Scientist: The target is a bacterial DUF4019 domain-containing protein.

Target sequence: MTVPSLRVSLMTSSLAACLAAALAAQAPVDTAAALRTADTVAHAWLALVDKGEIAKSWDEAALSFQLAVTKTKWTQLVVSARGPFEPFGARHQILARYTTDPPNAPPGQYVLLQYKTDVSGGRQVVETVVPTLDGKRGWRISGYFVRLEQ

Starting minibinder: MVSEEEVIRFLKELGKHAKLVLNNSALWMIKEEFKERIPDPEEARRYFKILERIYEKNKGKKSPSAFLAKFFQ

Co-folded model of the target and the binder:
Amino acid sequence: MTVPSLRVSLMTSSLAACLAAALAAQAPVDTAAALRTADTVAHAWLALVDKGEIAKSWDEAALSFQLAVTKTKWTQLVVSARGPFEPFGARHQILARYTTDPPNAPPGQYVLLQYKTDVSGGRQVVETVVPTLDGKRGWRISGYFVRLEQ
Amino acid sequence: MVSEEEVIRFLKELGKHAKLVLNNSALWMIKEEFKERIPDPEEARRYFKILERIYEKNKGKKSPSAFLAKFFQ
């Protein structure tokens, strides 16, 4: 008398993990809180740049920022982009946008902020800053753009 | 009809007065500049759609960042 062997399939555990990840990705987002936190993080980060702590601003940026530009190149860009306008002064938020699907970037949480910023010589510039939720590190800067007010 | 040449000319003019960190947020930041400088929302969208097409053609080893660098650095 022979007893057939039974093999237990282990394939069911991977489906449960996928569903849990999908449900977490669909959790409600408090957009107002994200916009407030992004504004706070942007001001703190810009204060580093304003004080000349450029290396630290790179260290505290999002991974995507750090992968796109070396610390040395970032320092060169800051000098060239901001040097003619220093010192940077008061900032007034003029735009705040939230998205999970920005052009040509992975899905996630992103905020685009624009500030009208007082600079030398009675001039103003527009600074655009893009905080993103950078995993467990929290909100970090993933983009910076500066231009003269027009 | 908006052409690639017109979009490139627009980027050259914008870059005379702007500096940009070249990363995955770059296109969204430029999109907001298009919306600000082009009063007709439909035309601004057409300009940006063409920019996205140019950007996709330059995607690869260095192409997205190197392409935009010509205008902003």

All structures and binding effects here are computed, not measured. What does M29→Y do in the binder's second helix?

Colleague: Its predicted effect is negative. Methionine lies against target T128, V130, G143 and Y144. Tyrosine keeps only T128 and leans onto F145, suggesting that a flexible chain fits this surface better than a rigid ring. The starting design remains the current lead.

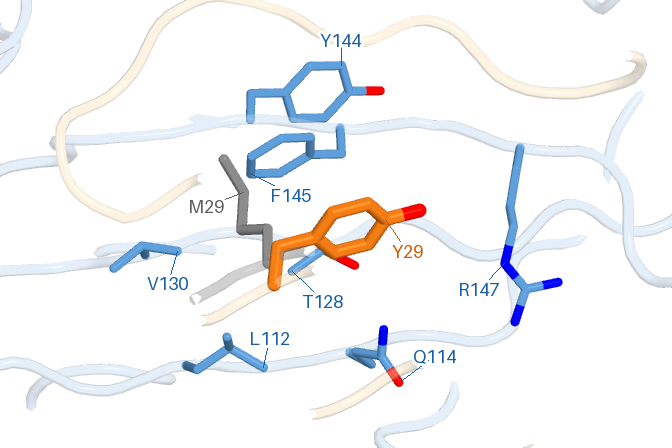
Binder M29→Y near target T128, V130, Y144 and F145, with the old side chain gray, the new one orange and target residues blue. Dashes in these pictures mark polar contacts in a single prediction; the text follows the consensus of the predictions, so the two can differ.

Scientist: And F48→S, in the third helix?

Colleague: The predicted effect is negative, so F48 stays. Its ring rests on target P103, a favorable pairing of aromatic and proline that small, polar serine cannot reproduce. Binder K59 also loses its hydrogen bond to target N104.

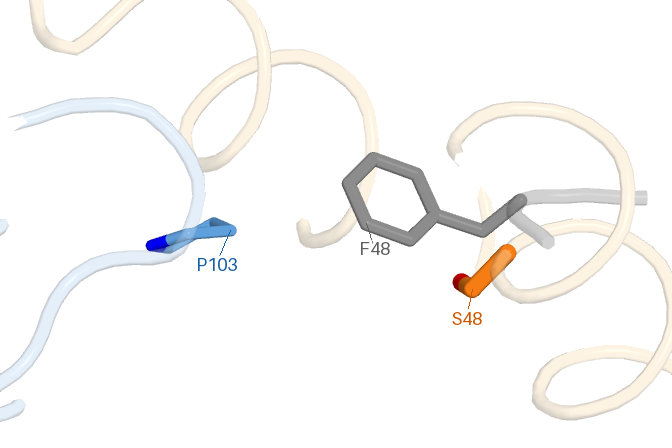
Binder F48→S beside target P103.

Scientist: What about K35→N, E52→A and E56→Q together?

Colleague: They have a negative predicted effect and are dropped. Removing K35 takes a positive charge away from target R97, which might seem helpful, while binder positions 52 and 56 only graze the target. However, binder S25 and K59 lose hydrogen bonds to target S142 and N104. No single change can be blamed.

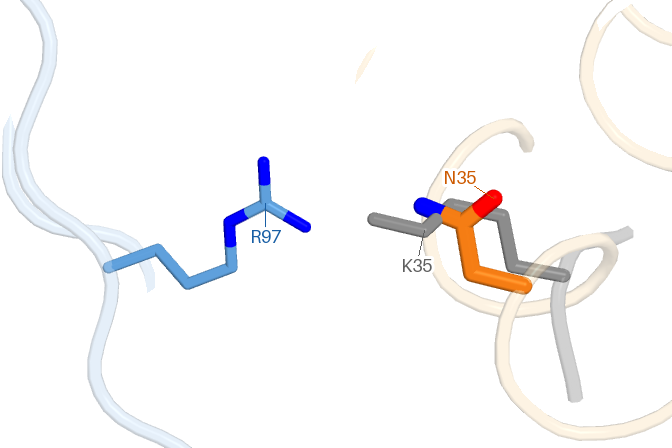
Binder K35→N near target R97.

Scientist: Does S63→T, in a binder loop, make a difference?

Colleague: The predicted effect is neutral. Neither side chain makes lasting contact with the target, so the added methyl group has little to act on. The current lead stands.

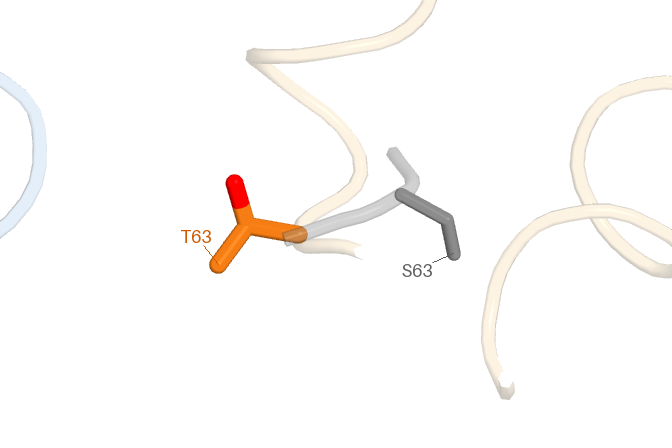
Binder S63→T, with the old binder laid onto the new pose and no target residue near enough to draw.

Scientist: How about V21→S in the strand, with L27→E in the second helix?

Colleague: That pair's predicted effect is strongly negative, and it is set aside. V21 nestles against target F65 and W74 while its backbone pairs with Y144, and L27 touches target N104. The mutant cannot be placed reliably on the target. Replacing hydrophobic side chains with polar ones is a plausible cause, but their shares are unknown.

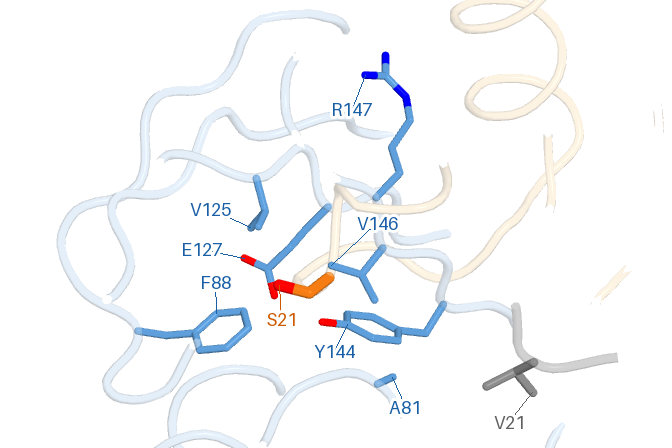
Binder V21→S, laid onto the earlier design's pose, near target A81, Y144 and V146.

Scientist: What happens with N23→G, in the loop after the strand?

Colleague: The predicted effect is positive, making this the current lead. Asparagine hydrogen-bonds to the backbone of target S142, whereas glycine only brushes S64, A68 and S142. Binder N24 now meets target S64, though K59 loses its bond to target N104. Perhaps glycine's backbone freedom lets the loop settle more comfortably, outweighing the lost bonds.

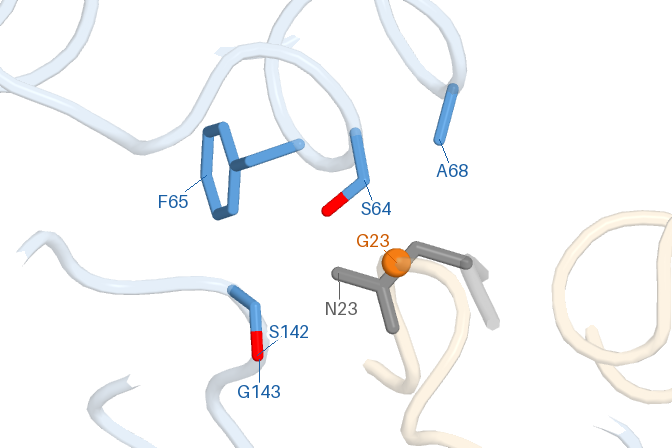
Binder N23→G near target S64, A68 and S142.

Scientist: And Y55→W, in the third helix?

Colleague: It comes out neutral in the predictions. Both rings lie against target N104, and the larger one finds no new partner. Tyrosine is retained.

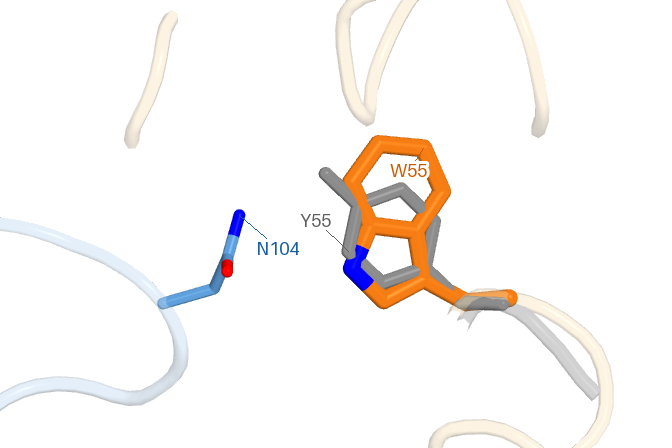
Binder Y55→W beside target N104.

Scientist: Suppose L20→R comes with E33→Q?

Colleague: The predicted effect is negative by a wide margin, so neither is kept. In the current lead, strand residue L20 sits against target L77, A81 and Y144. E33, in the second helix, bonds to target Q114, touches F145 and forms a salt bridge with R147. The mutant has no dependable pose. Putting a charge in a hydrophobic patch or removing the salt bridge could each contribute.

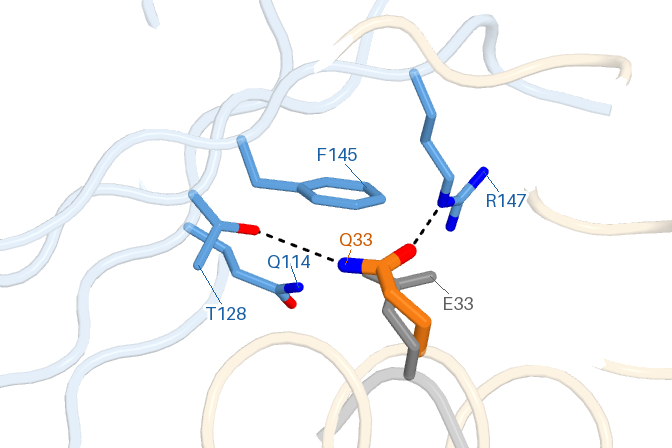
Binder E33→Q near target Q114, T128, F145 and R147.

Scientist: What of H17→E, in the first helix, with S63→T?

Colleague: Together they have a positive predicted effect, and both enter the current lead. Position 17 keeps its backbone hydrogen bond to target L148, and T63 stays off the interface. Since S63→T was neutral alone on the starting design, H17→E is the likelier contributor. Glutamate may suit the positive charge of nearby target R147, although no new contact establishes that here.

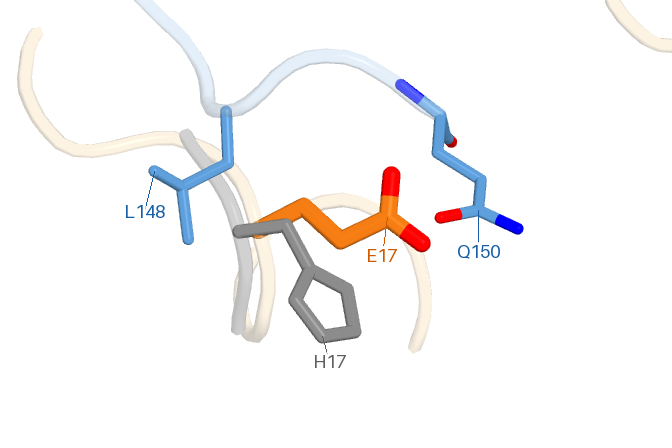
Binder H17→E near target L148 and Q150.

Scientist: And K31→E and F34→M in the second helix, with I54→L in the third?

Colleague: The predicted effect is positive, and this mutant becomes the current lead. Position 31 skims target P103 before and after, while 34 and 54 make no sustained target contact. Elsewhere, binder E17 gains a salt bridge with target R147, and K19 settles against target V146 and L148. Binder S25 and F72 give up contacts with target S142 and F145. The benefit may be indirect, and it belongs to the set as a whole.

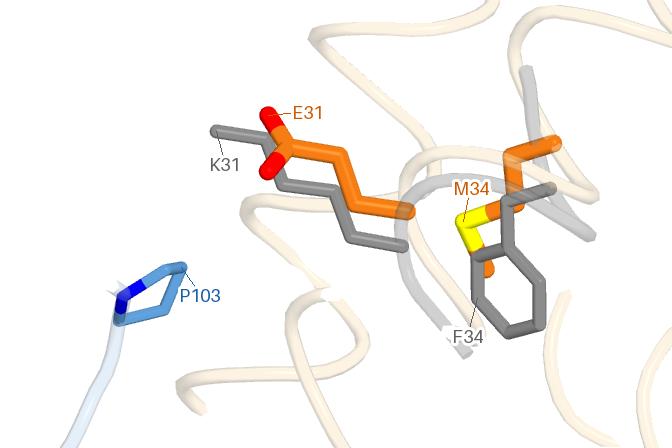
Binder K31→E and F34→M, with target P103.

Scientist: How do L14→H in the first helix and L22→K in the strand fare?

Colleague: They have a large negative predicted effect and are discarded. Histidine still touches target F145, as L14 does. L22 now holds the place V21 had in the starting model, against target F65 and W74, and also reaches V69 and L77. Lysine loses W74 and the backbone bond to target Y144. A charge probably suits this hydrophobic patch poorly, though histidine may share the blame.

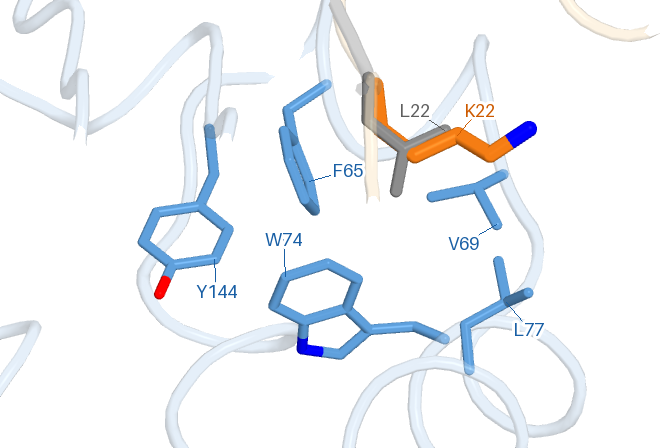
Binder L22→K among target F65, V69, W74, L77 and Y144.

Scientist: What does E31→Y do alone?

Colleague: Its predicted effect is negative, so glutamate stays. Tyrosine loses the faint contact with target P103. Farther away, binder E17 loses its salt bridge to target R147, and K19 leaves target F85 and V146. That hints at a shift in how the binder sits, which the local contacts do not explain.

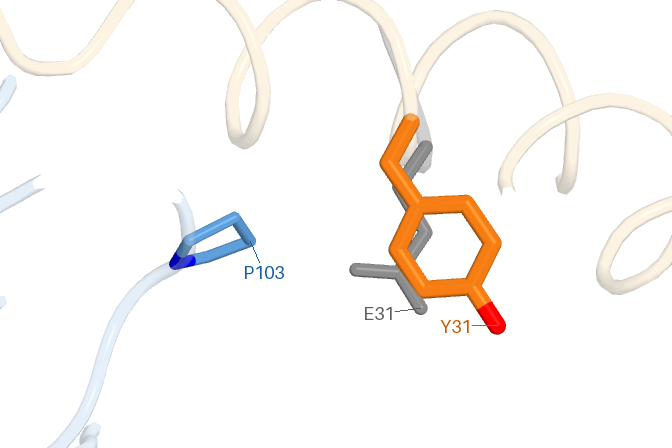
Binder E31→Y near target P103.

Scientist: How about E17→T, S25→Y and E33→Q?

Colleague: The prediction is a strongly negative effect, leaving the current lead in place. In the loop, tyrosine extends from target V130 to A105, Y110 and S142, but binder W28 loses target R97. Both salt bridges from the replaced glutamates to target R147 disappear, although Q33 still hydrogen-bonds to it. The added packing apparently cannot offset the losses, and may itself crowd the site.

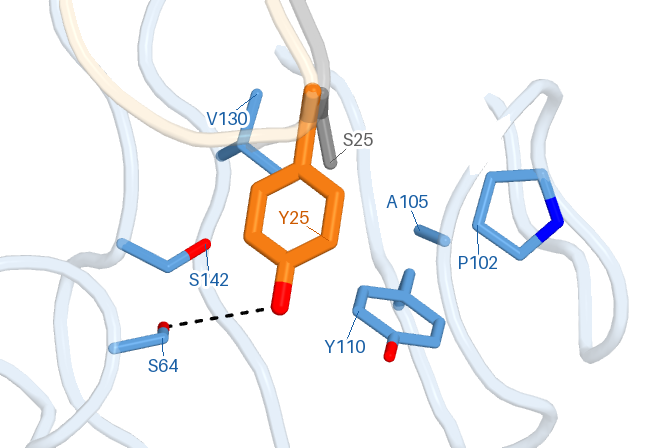
Binder S25→Y near target A105, Y110, V130 and S142.

Scientist: And E32→D, E33→Q and F48→N?

Colleague: Their combined predicted effect is sharply negative, and none is kept. In the second helix, the shorter D32 gains a salt bridge to target R97 and a hydrogen bond to Q114, but stops touching L95. Q33 has only a hydrogen bond to target R147 in place of the salt bridge. N48 loses target P103, as serine did, so there are several possible causes.

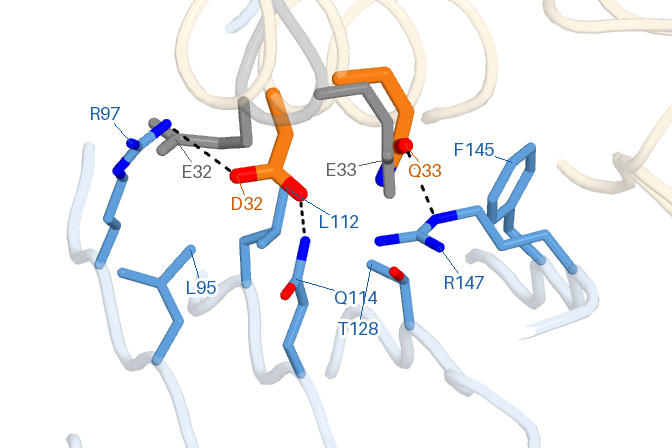
Binder E32→D and E33→Q near target L95, R97, Q114 and R147.

Scientist: What about L27→Y and E33→Y, with P64→S in the fourth helix?

Colleague: The predicted effect is negative, so the current lead holds. Y27 adds target P103 to its contact with N104, while binder position 64 loses its light touch on N104. Y33 still lies against target F145 and R147 but forms neither the salt bridge nor the bond to Q114. Binder E17 also loses its bridge. Weaker charge pairing with R147 is a possible explanation.

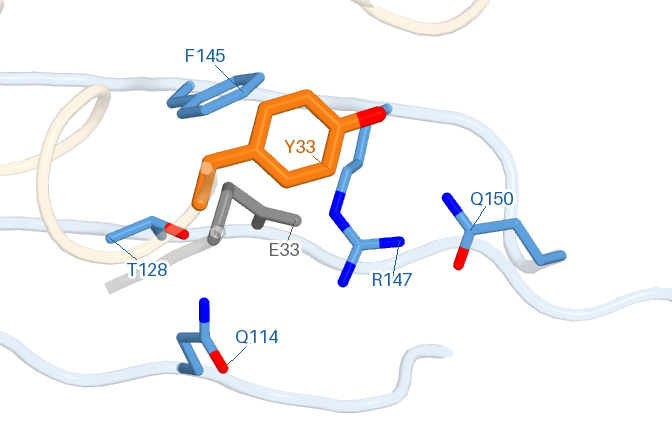
Binder E33→Y near target Q114, F145 and R147.

Scientist: And L22→F with N24→A?

Colleague: The predicted effect is about neutral, and they are not adopted. Phenylalanine keeps target F65, V69 and W74 and the backbone bond to Y144, trading L77 for A68. Alanine only grazes target A105, where asparagine sat snugly. The patch seems to accept another hydrophobic side chain at 22, unless the changes offset each other.

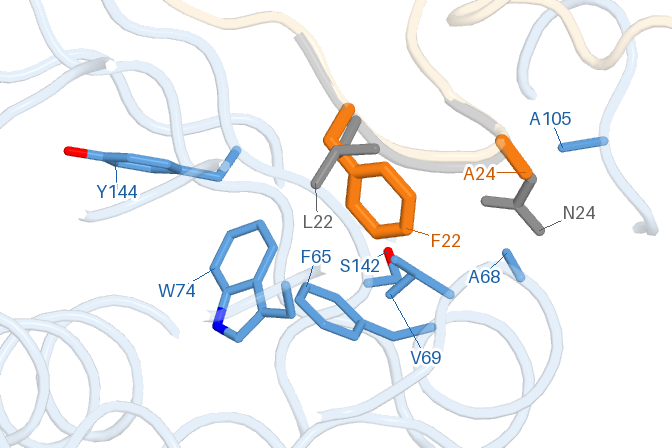
Binder L22→F and N24→A near target F65, A68, V69, W74 and A105.

Scientist: What follows from I30→T, E33→D and E52→Y?

Colleague: A large negative predicted effect, so they are left out. D33 preserves the salt bridge to target R147 and the bond to Q114, and Y52 gains packing on target P103 and N104. Yet binder positions 30, 33 and 14 all lose target F145, though F72 reaches it. Keeping the charge is not enough in this combination, and the rearranged cover over F145 may be why.

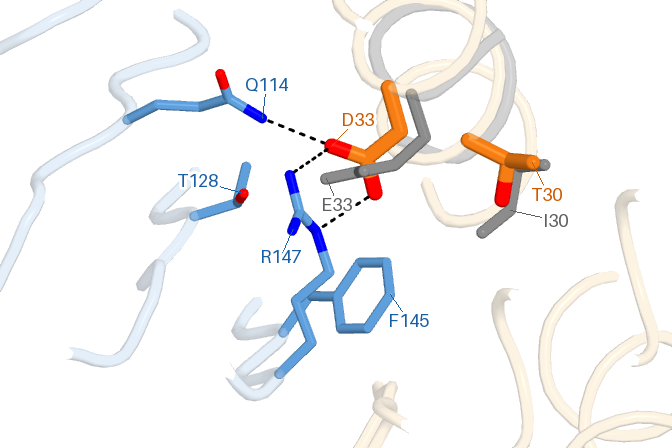
Binder E33→D and I30→T near target Q114, F145 and R147.

Scientist: And E17→Q, G23→N and E31→K?

Colleague: The predicted effect is strongly negative. Q17 loses the salt bridge to target R147 and the backbone bond to L148. N23 regains its bond to target S142, and K31 just brushes target P103. Binder L20 and L22 lose their backbone bonds to target V146 and Y144, suggesting that the strand pairing loosens, though no one change is isolated.

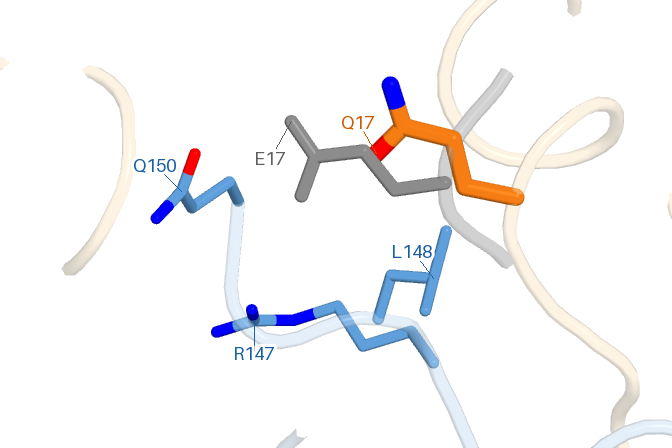
Binder E17→Q near target R147, L148 and Q150.

Scientist: Which design is best overall?

Colleague: The current lead, carrying H17→E, N23→G, K31→E, F34→M, I54→L and S63→T. Its predicted binding is far better than the starting design's, and its interface is modelled with confidence.

Final sequence: MVSEEEVIRFLKELGKEAKLVLGNSALWMIEEEMKERIPDPEEARRYFKILERLYEKNKGKKTPSAFLAKFFQ

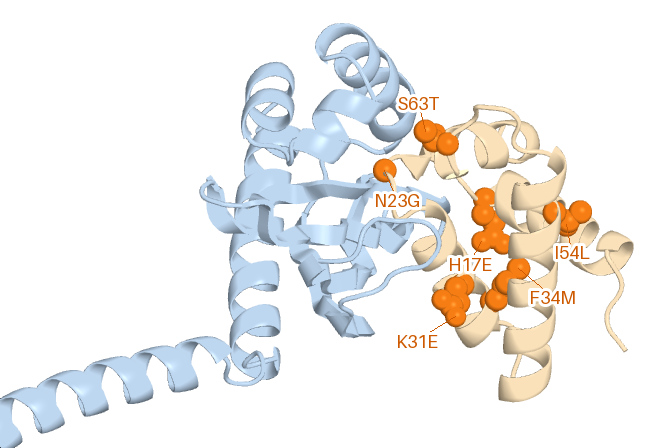
The final complex, with the target pale blue, the binder pale orange and side chains that differ from the start as orange spheres.

Scientist: So what does this target want from a binder?

Colleague: The predictions favor a binder strand paired with the target's backbone at Y144 and V146, extended by a bond to L148. Hydrophobic side chains at binder 20 and 22 cover the patch around target F65, V69, W74 and L77, with glycine following at 23. Binder L14, V21 and I30 cover target F145, and flexible M29 lies over target T128, V130 and Y144.

Binder W28 sits among target R97, P103, Y110 and L112, though it is never varied. Aromatic rings at binder 48 and 55 meet target P103 and N104. Glutamates at binder 17, 33 and 36 pair with target R147. Every mutant replacing E33 has a negative predicted effect, but always alongside other changes.

The predictions argue against tyrosine at binder 29 or 31 and a small polar residue at 48. Less directly, they argue against charges at 20 and 22 and against losing the acids around target R147. An added contact is a poor guide if the strand pairing or the existing packing gives way for it.